# Side-chain substitutions in a minibinder against a gammaproteobacterial toxin

The binder covers a largely helical surface of a toxin from Gammaproteobacteria. A hydrophobic patch lies between a strand and loop bearing lysines on one side and a helix bearing acidic residues on the other. All structures and binding effects described here come from computation, and none has been measured.

Target, possibly one domain of the toxin: MVNKAYTYSKLAAQDLIDIYLYTAQTWGQKQADIYDTVLERAVILLADSSSLGRTCDDIKTGYRRFEHEHHIIFYRKREKDIFIIRILHKSMDIQQHILS

Starting binder, 84 residues: DEEEEKALEKAKEIAEMFERLRKLISSDSLSEEEKKKLAKKMLEVFADFLADDKLSESVSSKDRKALFRALAKVFLLFEEKKKQ

Predicted starting complex, target first:
């Protein structure tokens, strides 16, 4: 129905799946569904207001980051959408996981 | 319109694949390595679907959640068996 204004990279899609499976294993599928909805709404919010995330050119030029709950959404703006680069847990070594 | 129909067909194929693999993985006919390979392939197919902006654009949030639930049922079975 609504035009999609965001795109997941392959790695970000894998991140999303990993988050769902971890949450489902740890707290059950009901909580995993809730958290997936929370993350999806955050991504939609960023697509609507792409400047909400802080710039993080120190990681890579043009990248932005938005902290939401236990994860950081890394994205960049493209001509017609935002491109979700990674969705990483706050405790992860960001350089190791983004720059590879 | 054509992209929407293809996206719904792909989502149905993925859901059917998850269900068939869940039944195979629950059986005694597969080794742990075979189950691992199937689970890895399922994750790859689903990740490709989520990253395909044309296909995933046409899938409702409800259908997306159904796919995640189906995947989790398969994977939770694997995780529990590995810990024993």
């Amino acid at each position: 129905m609504v035009n999609k204004a965001y795109t997941y990279s392959k790695l970000a899609a894998q991140d999303l799946i990993d988050i769902y499976l971890y949450t489902a294993q740890t707290w059950g599928q009901k909580q995993a569904d809730i958290y997936d909805t929370v993350l999806e709404r955050a991504v939609i919010l960023l697509a609507d207001s792409s400047s909400l995330g802080r710039t993080c050119d120190d990681i890579k030029t043009g990248y932005r980051r938005f902290e939401h709950e236990h994860h950081i959404i890394f994205y960049r703006k493209r001509e017609k959408d935002i491109f979700i680069i990674r969705i990483l847990h706050k405790s992860m070594d960001i350089q190791q996981h983004i720059l590879s | 319109d054509e992209e929407e129909e293809k996206a719904l067909e792909k989502a149905k194929e993925i859901a059917e694949m998850f269900e068939r693999l869940r039944k195979l993985i629950s059986s005694d006919s597969l080794s742990e390595e075979e189950k691992k390979k199937l689970a890895k392939k399922m994750l790859e197919v689903f990740a490709d679907f989520l990253a395909d902006d044309k296909l995933s654009e046409s899938v409702s949030s409800k259908d997306r959640k159904a796919l995640f639930r189906a995947l989790a049922k398969v994977f939770l079975l694997f995780e529990e068996k590995k810990k024993q």

Binder helix 2 lies against the target's Lys10, Ala13 and Ile17, helix 3 meets Lys4 and Thr7, and helix 4 runs from Glu40 across Tyr20 to Gln25. Each round modifies the incumbent, the best design so far, and is compared with it.

## Round 1: R64K

Binder Arg64, in helix 4, forms salt bridges with the target's Asp36 and Glu40. With lysine there, predicted binding is stronger, and the variant becomes the incumbent. Lys64 loses those bridges and sits near the target's similarly charged Lys4, while binder Lys65 gains a hydrogen bond to the backbone of Asp33. The neighbor may benefit, but the contacts do not clearly explain the gain.

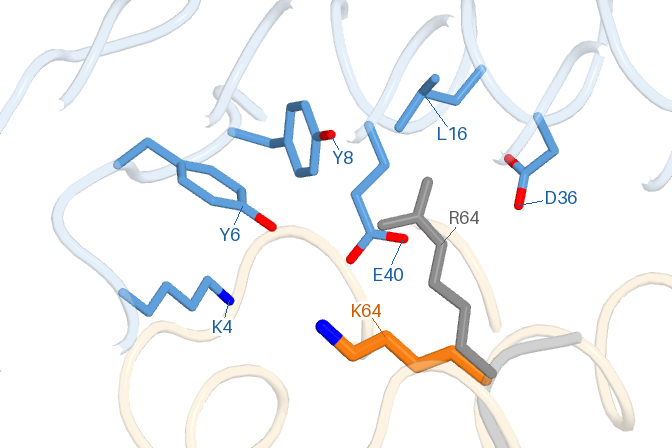
R64K near target Lys4, Asp36 and Glu40, with the old side chain gray, the new one orange and target residues blue. These views use one predicted model apiece and draw its polar contacts as dashes; some don't hold up in repeat predictions, and the text doesn't count them.

## Round 2: F46W, D53S, K64D and L71G

Binder Phe46 and Leu71 rest on the target's Ile17 and Leu21, respectively, Asp53 hydrogen-bonds to Thr7, and Lys64 lies near Lys4. The variant ranks far lower and is discarded. It has no reliable modelled placement. Glycine removes a hydrophobic side chain and aspartate faces an acidic region, but no single substitution can be blamed.

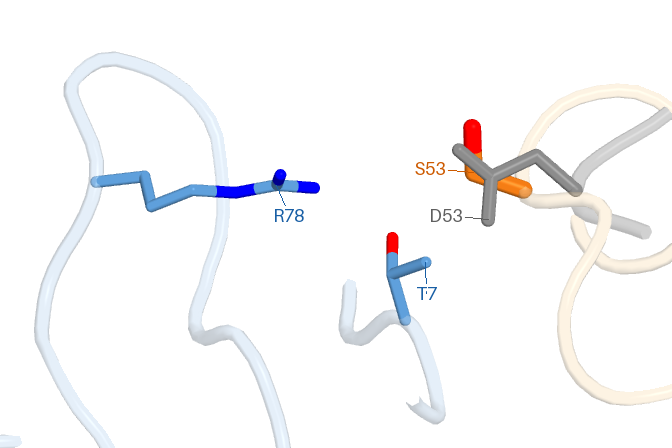
D53S with target Thr7 and Arg78.

## Round 3: E57H

In helix 3, binder Glu57 lies against the target's Lys4. Predicted affinity rises with histidine, which is carried forward. His57 keeps that contact, packs against Tyr6 and hydrogen-bonds to its backbone. The imidazole probably suits this strand because it offers both a flat surface and polar ring atoms.

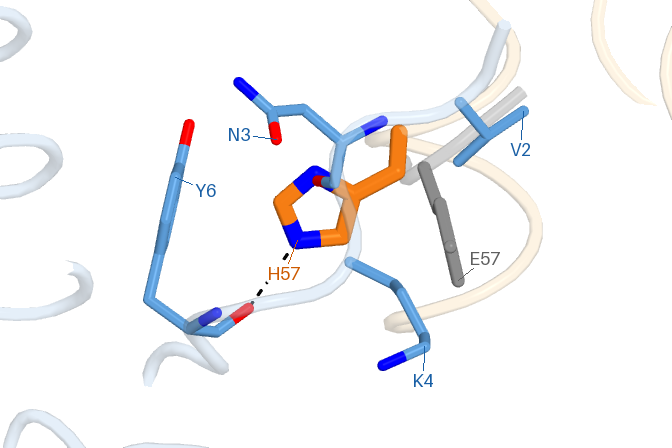
E57H with target Lys4 and Tyr6.

## Round 4: E44L, D53S, K65M and R69M

All these binder positions make polar contacts with the target: Glu44 with Lys10, Asp53 with Thr7, Lys65 with Asp33, Asp36 and Thr37, and Arg69 with Gln29 and Asp33. The variant is far inferior by the score and is dropped. Its position on the target is uncertain. Leucine and methionine cannot form salt bridges, a plausible cause, although the individual effects remain unresolved.

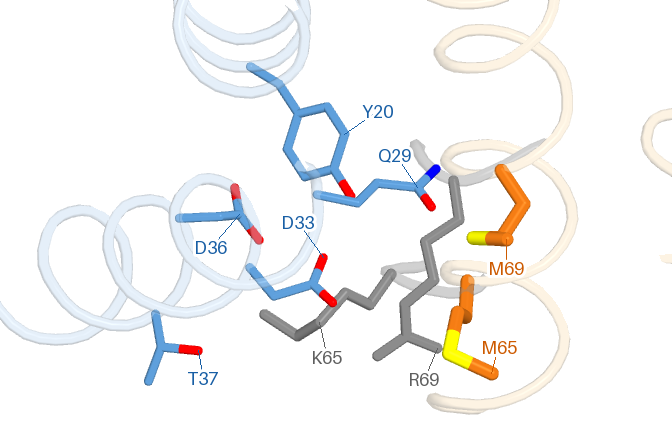
K65M and R69M, overlaid on the earlier pose, with target Gln29, Asp33, Asp36 and Thr37.

## Round 5: H57Y

Binder His57 touches the target's Lys4 and Tyr6 and bonds to the latter's backbone. Tyrosine ranks lower, so histidine stays. Tyr57 retains only Lys4, to which binder Ser56 now hydrogen-bonds. Both glutamate and tyrosine miss Tyr6, suggesting that histidine's size and hydrogen-bonding geometry matter more than aromaticity alone.

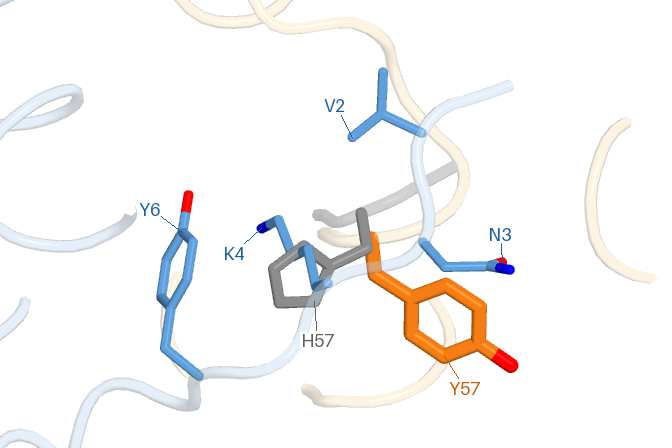
H57Y with target Lys4 and Tyr6.

## Round 6: K65H

From helix 4, binder Lys65 forms a salt bridge with the target's Asp36 and hydrogen-bonds to Thr37 and the Asp33 backbone. Predicted binding is much weaker with histidine, and lysine is retained. His65 hydrogen-bonds to Tyr8 and Asp36 and touches Leu16 and Glu40, while binder Leu71 leaves the target's Leu21. The shorter, mostly neutral side chain apparently cannot replace the charged anchor, and the binder shifts.

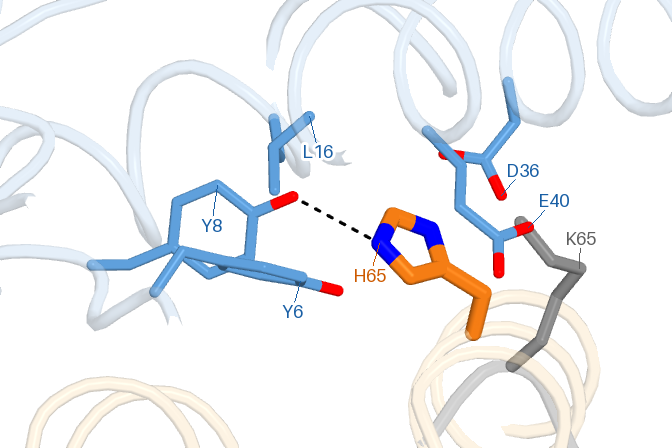
K65H with target Tyr8, Leu16, Asp36 and Glu40, the old binder overlaid on the new pose.

## Round 7: D53P

Binder Asp53, in helix 3, hydrogen-bonds to the target's Thr7 but lies near its negatively charged Asp81. The proline variant is superior by the score and becomes the incumbent. Pro53 packs against Thr7, and binder Arg69 adds packing against Asp33. Relief of charge repulsion may contribute, as may proline's stiffening of the backbone.

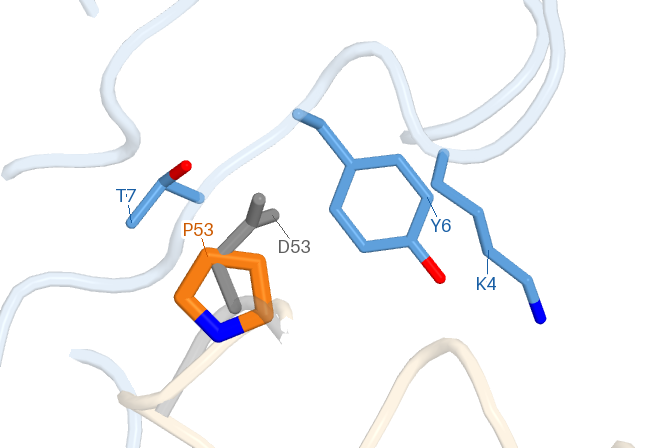
D53P with target Lys4, Tyr6 and Thr7.

## Round 8: E79Q

Late in helix 4, binder Glu79 only grazes the target's Gln25. Glutamine leaves predicted affinity essentially unchanged and is not adopted. Gln79 settles against Gln25, while binder His57 and Arg69 lose packing against Lys4 and Asp33, respectively. Charge seems to matter little at this edge.

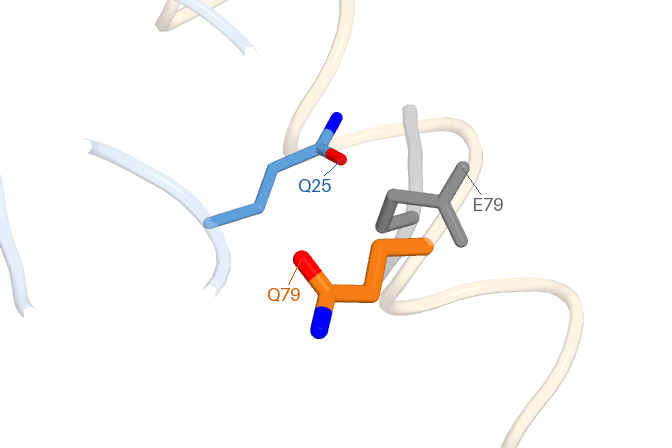
E79Q with target Gln25.

## Round 9: F46E

Binder Phe46, in helix 2, covers the target's Ile17. With glutamate, predicted affinity falls, and the incumbent stands. Glu46 still touches Ile17, and binder Leu43 and Leu50 gain contacts, but His57, Lys65 and Arg69 each lose some. A carboxylate against a hydrophobic side chain probably pays for shedding water without gaining a polar partner.

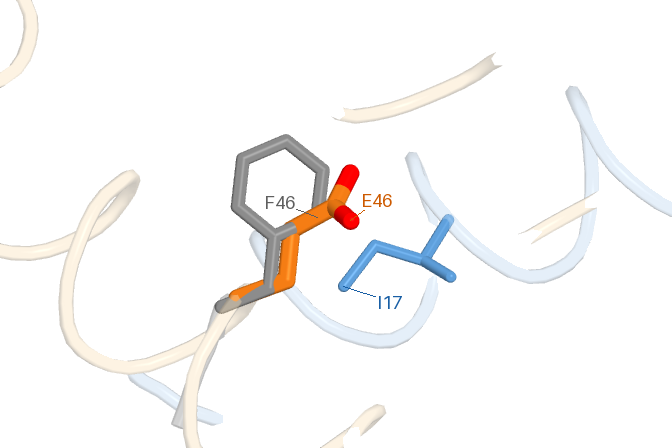
F46E with target Ile17.

## Round 10: L50Y

One turn along, binder Leu50 also rests on the target's Ile17. The tyrosine variant is inferior by the score and is set aside. Tyr50 leaves Ile17 for Tyr8, Ala13 and Leu16, and binder His57, Lys65 and Arg69 again lose contacts. The larger ring reaches more of the target but may disturb the fit elsewhere.

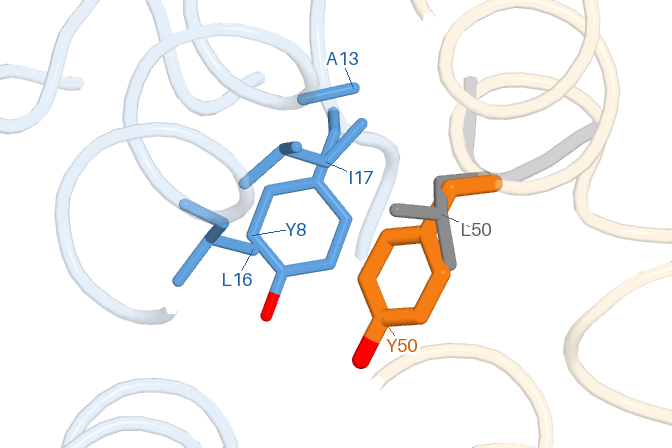
L50Y with target Tyr8, Ala13, Leu16 and Ile17.

## Round 11: V59Y, F68V, F75W and L76F

Binder Val59, in a loop, brushes the target's Lys4. In helix 4, Phe68 spans the target's Leu16, Ile17 and Tyr20, Phe75 meets Leu21, and Leu76 meets Gln25. Predicted affinity falls sharply, and none of the substitutions is kept. No dependable binding arrangement emerges. Shrinking a central side chain while enlarging others could spoil the shape match, but their effects cannot be separated.

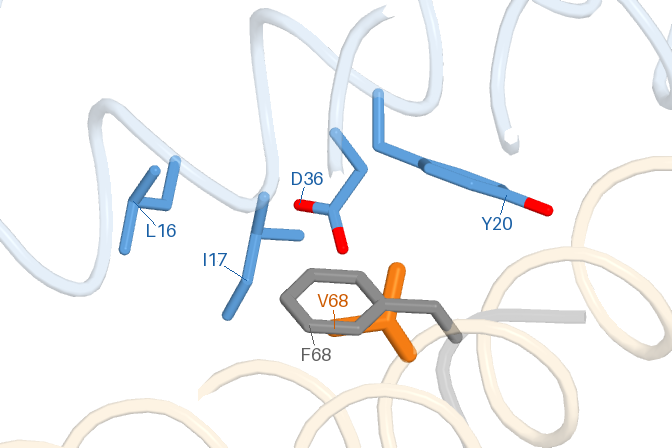
F68V with target Leu16, Ile17, Tyr20 and Asp36.

## Round 12: F46L

Leucine replaces binder Phe46, which lies against the target's Ile17. The two designs rank about equally, so phenylalanine remains. Leu46 keeps that contact and binder Leu43 reaches Gln14 and Ile17, while Lys65, Arg69 and Leu71 lose contacts. Taken with F46E, this suggests that the position needs hydrophobicity more than a ring.

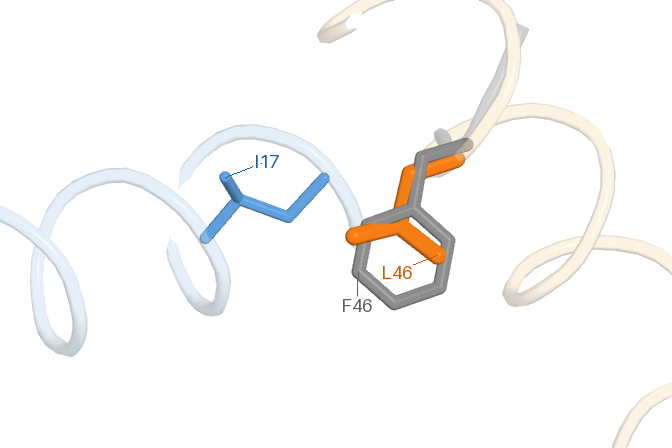
F46L with target Ile17.

## Round 13: E79L

Binder Glu79, in marginal contact with the target's Gln25, becomes leucine. Predicted binding is about as strong as before, and the incumbent is unchanged. Leu79 packs against Gln25, but, as with glutamine, closer contact here brings no evident benefit.

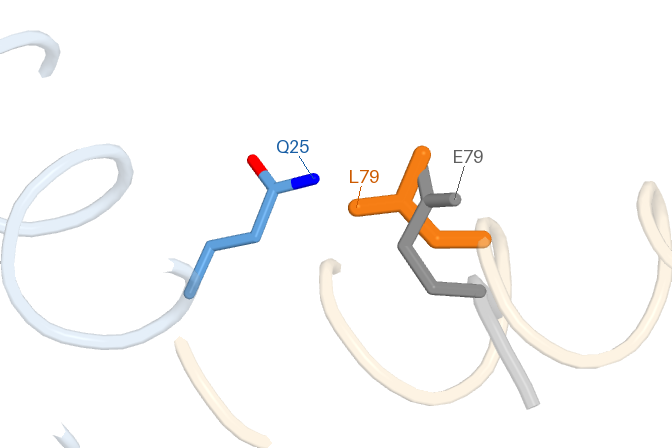
E79L with target Gln25.

## Round 14: D1S, E9K, L21H and V59I

The binder's terminal Asp1 and its helix 1 residues Glu9 and Leu21 have no persistent target contact, and Val59 only skims the target's Lys4. The variant ranks higher, and all four substitutions are carried forward. None of the new residues steadily touches the target, and binder Ser61, Lys65 and Arg69 lose contacts. The interface does not explain the gain, which may reflect the binder's own fold or its less negative charge.

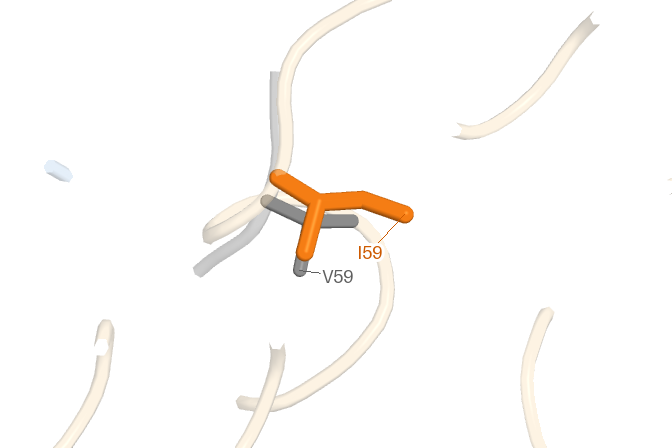
V59I, with no target residue close enough to be drawn.

## Round 15: M17L, F68L, E79K and E80K

Binder Met17 and Glu80 lack lasting target contacts. Phe68 spans the target's Leu16, Ile17 and Tyr20, and Glu79 now hydrogen-bonds to Gln25. The variant is comparable by the score and is not adopted. Leu68 keeps only Tyr20, Lys79 rests on Gln25, and binder Leu71 loses its contact. Binder Leu43 gains Gln14 and Ile17, and Lys64 pairs with Asp36, so gains may offset losses.

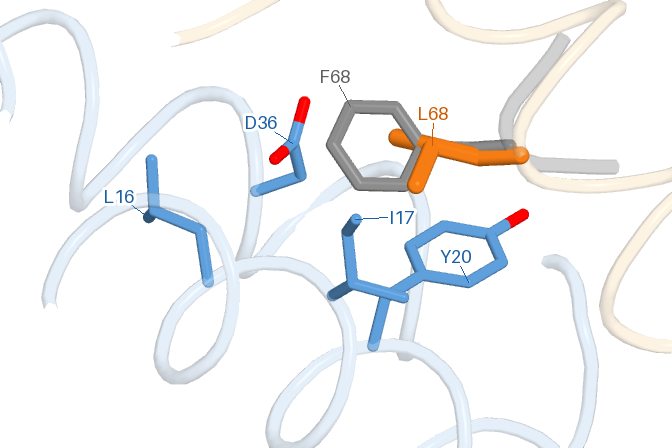
F68L with target Leu16, Ile17, Tyr20 and Asp36.

## Round 16: A51L

Binder Ala51, in helix 2, lightly touches the target's Thr7 through Lys10 and Ala13. With leucine, the design ranks much lower, so alanine stays. The variant cannot be placed on the target with confidence. Alanine's slight contacts probably mark a close approach that leaves no room for a larger side chain.

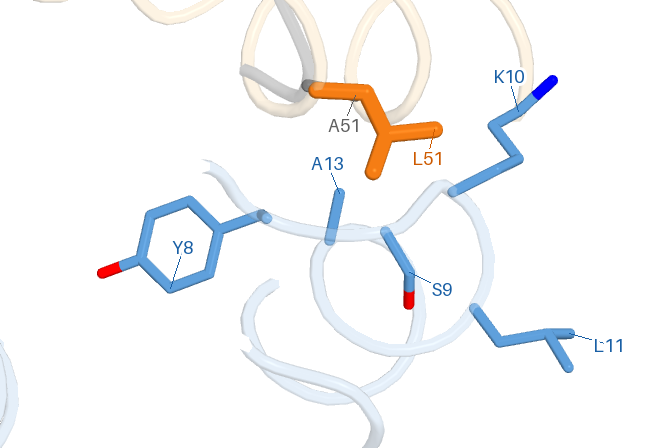
A51L, overlaid on the earlier pose, with target Tyr8, Ser9, Lys10 and Ala13.

## Round 17: L43I

Also in helix 2, binder Leu43 makes glancing contact with the target's Ile17 and Leu21. Isoleucine produces no appreciable change in predicted affinity and is not kept. Ile43 packs against Ile17, while binder Glu79 loses its packing against Gln25. Either aliphatic shape seems to fit this margin.

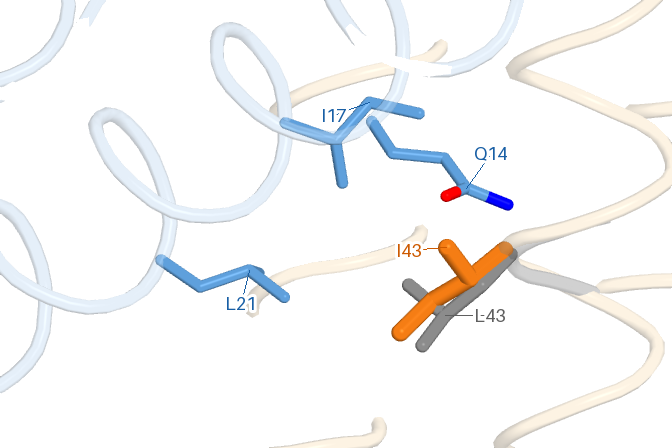
L43I with target Gln14, Ile17 and Leu21.

## The resulting design

The best design overall comes from round 14 and carries D1S, E9K, L21H, D53P, E57H, V59I and R64K. It ranks far higher than the start, and its interface is predicted with confidence.

Final binder: SEEEEKALKKAKEIAEMFERHRKLISSDSLSEEEKKKLAKKMLEVFADFLADPKLSHSISSKDKKALFRALAKVFLLFEEKKKQ

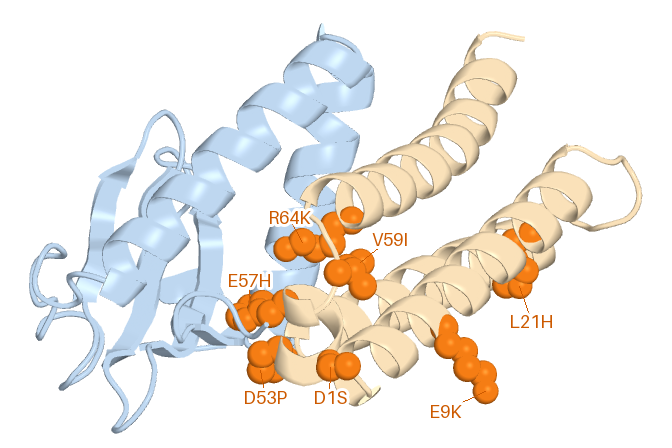
The final complex, with the target pale blue, the binder pale orange and substituted side chains as orange spheres.

## What the target asks of a binder

The predictions favor hydrophobic cover over the target's Leu16, Ile17, Tyr20 and Leu21, supplied by binder Phe46, Leu50, Phe68, Leu71, Ala72 and Phe75. Leucine serves about as well as phenylalanine at 46, whereas glutamate there and tyrosine at 50 are disfavored. Position 51 appears to need a small side chain.

Complementary charges flank this patch. Binder Lys65 pairs with the target's Asp36, Arg69 with Asp33, Asp48 with Lys10 and, in the final model, Lys64 with Glu40. Lysine is preferred to arginine at 64 and strongly preferred to histidine at 65. Along the target's strand, the predictions favor proline at 53 against Thr7 and histidine at 57 against Tyr6. Positions 43 and 79 tolerate the alternatives tried.

The changes to avoid, according to these predictions, are added bulk at 50 or 51, an acidic side chain against the hydrophobic patch, and loss of the long, positively charged side chain at 65.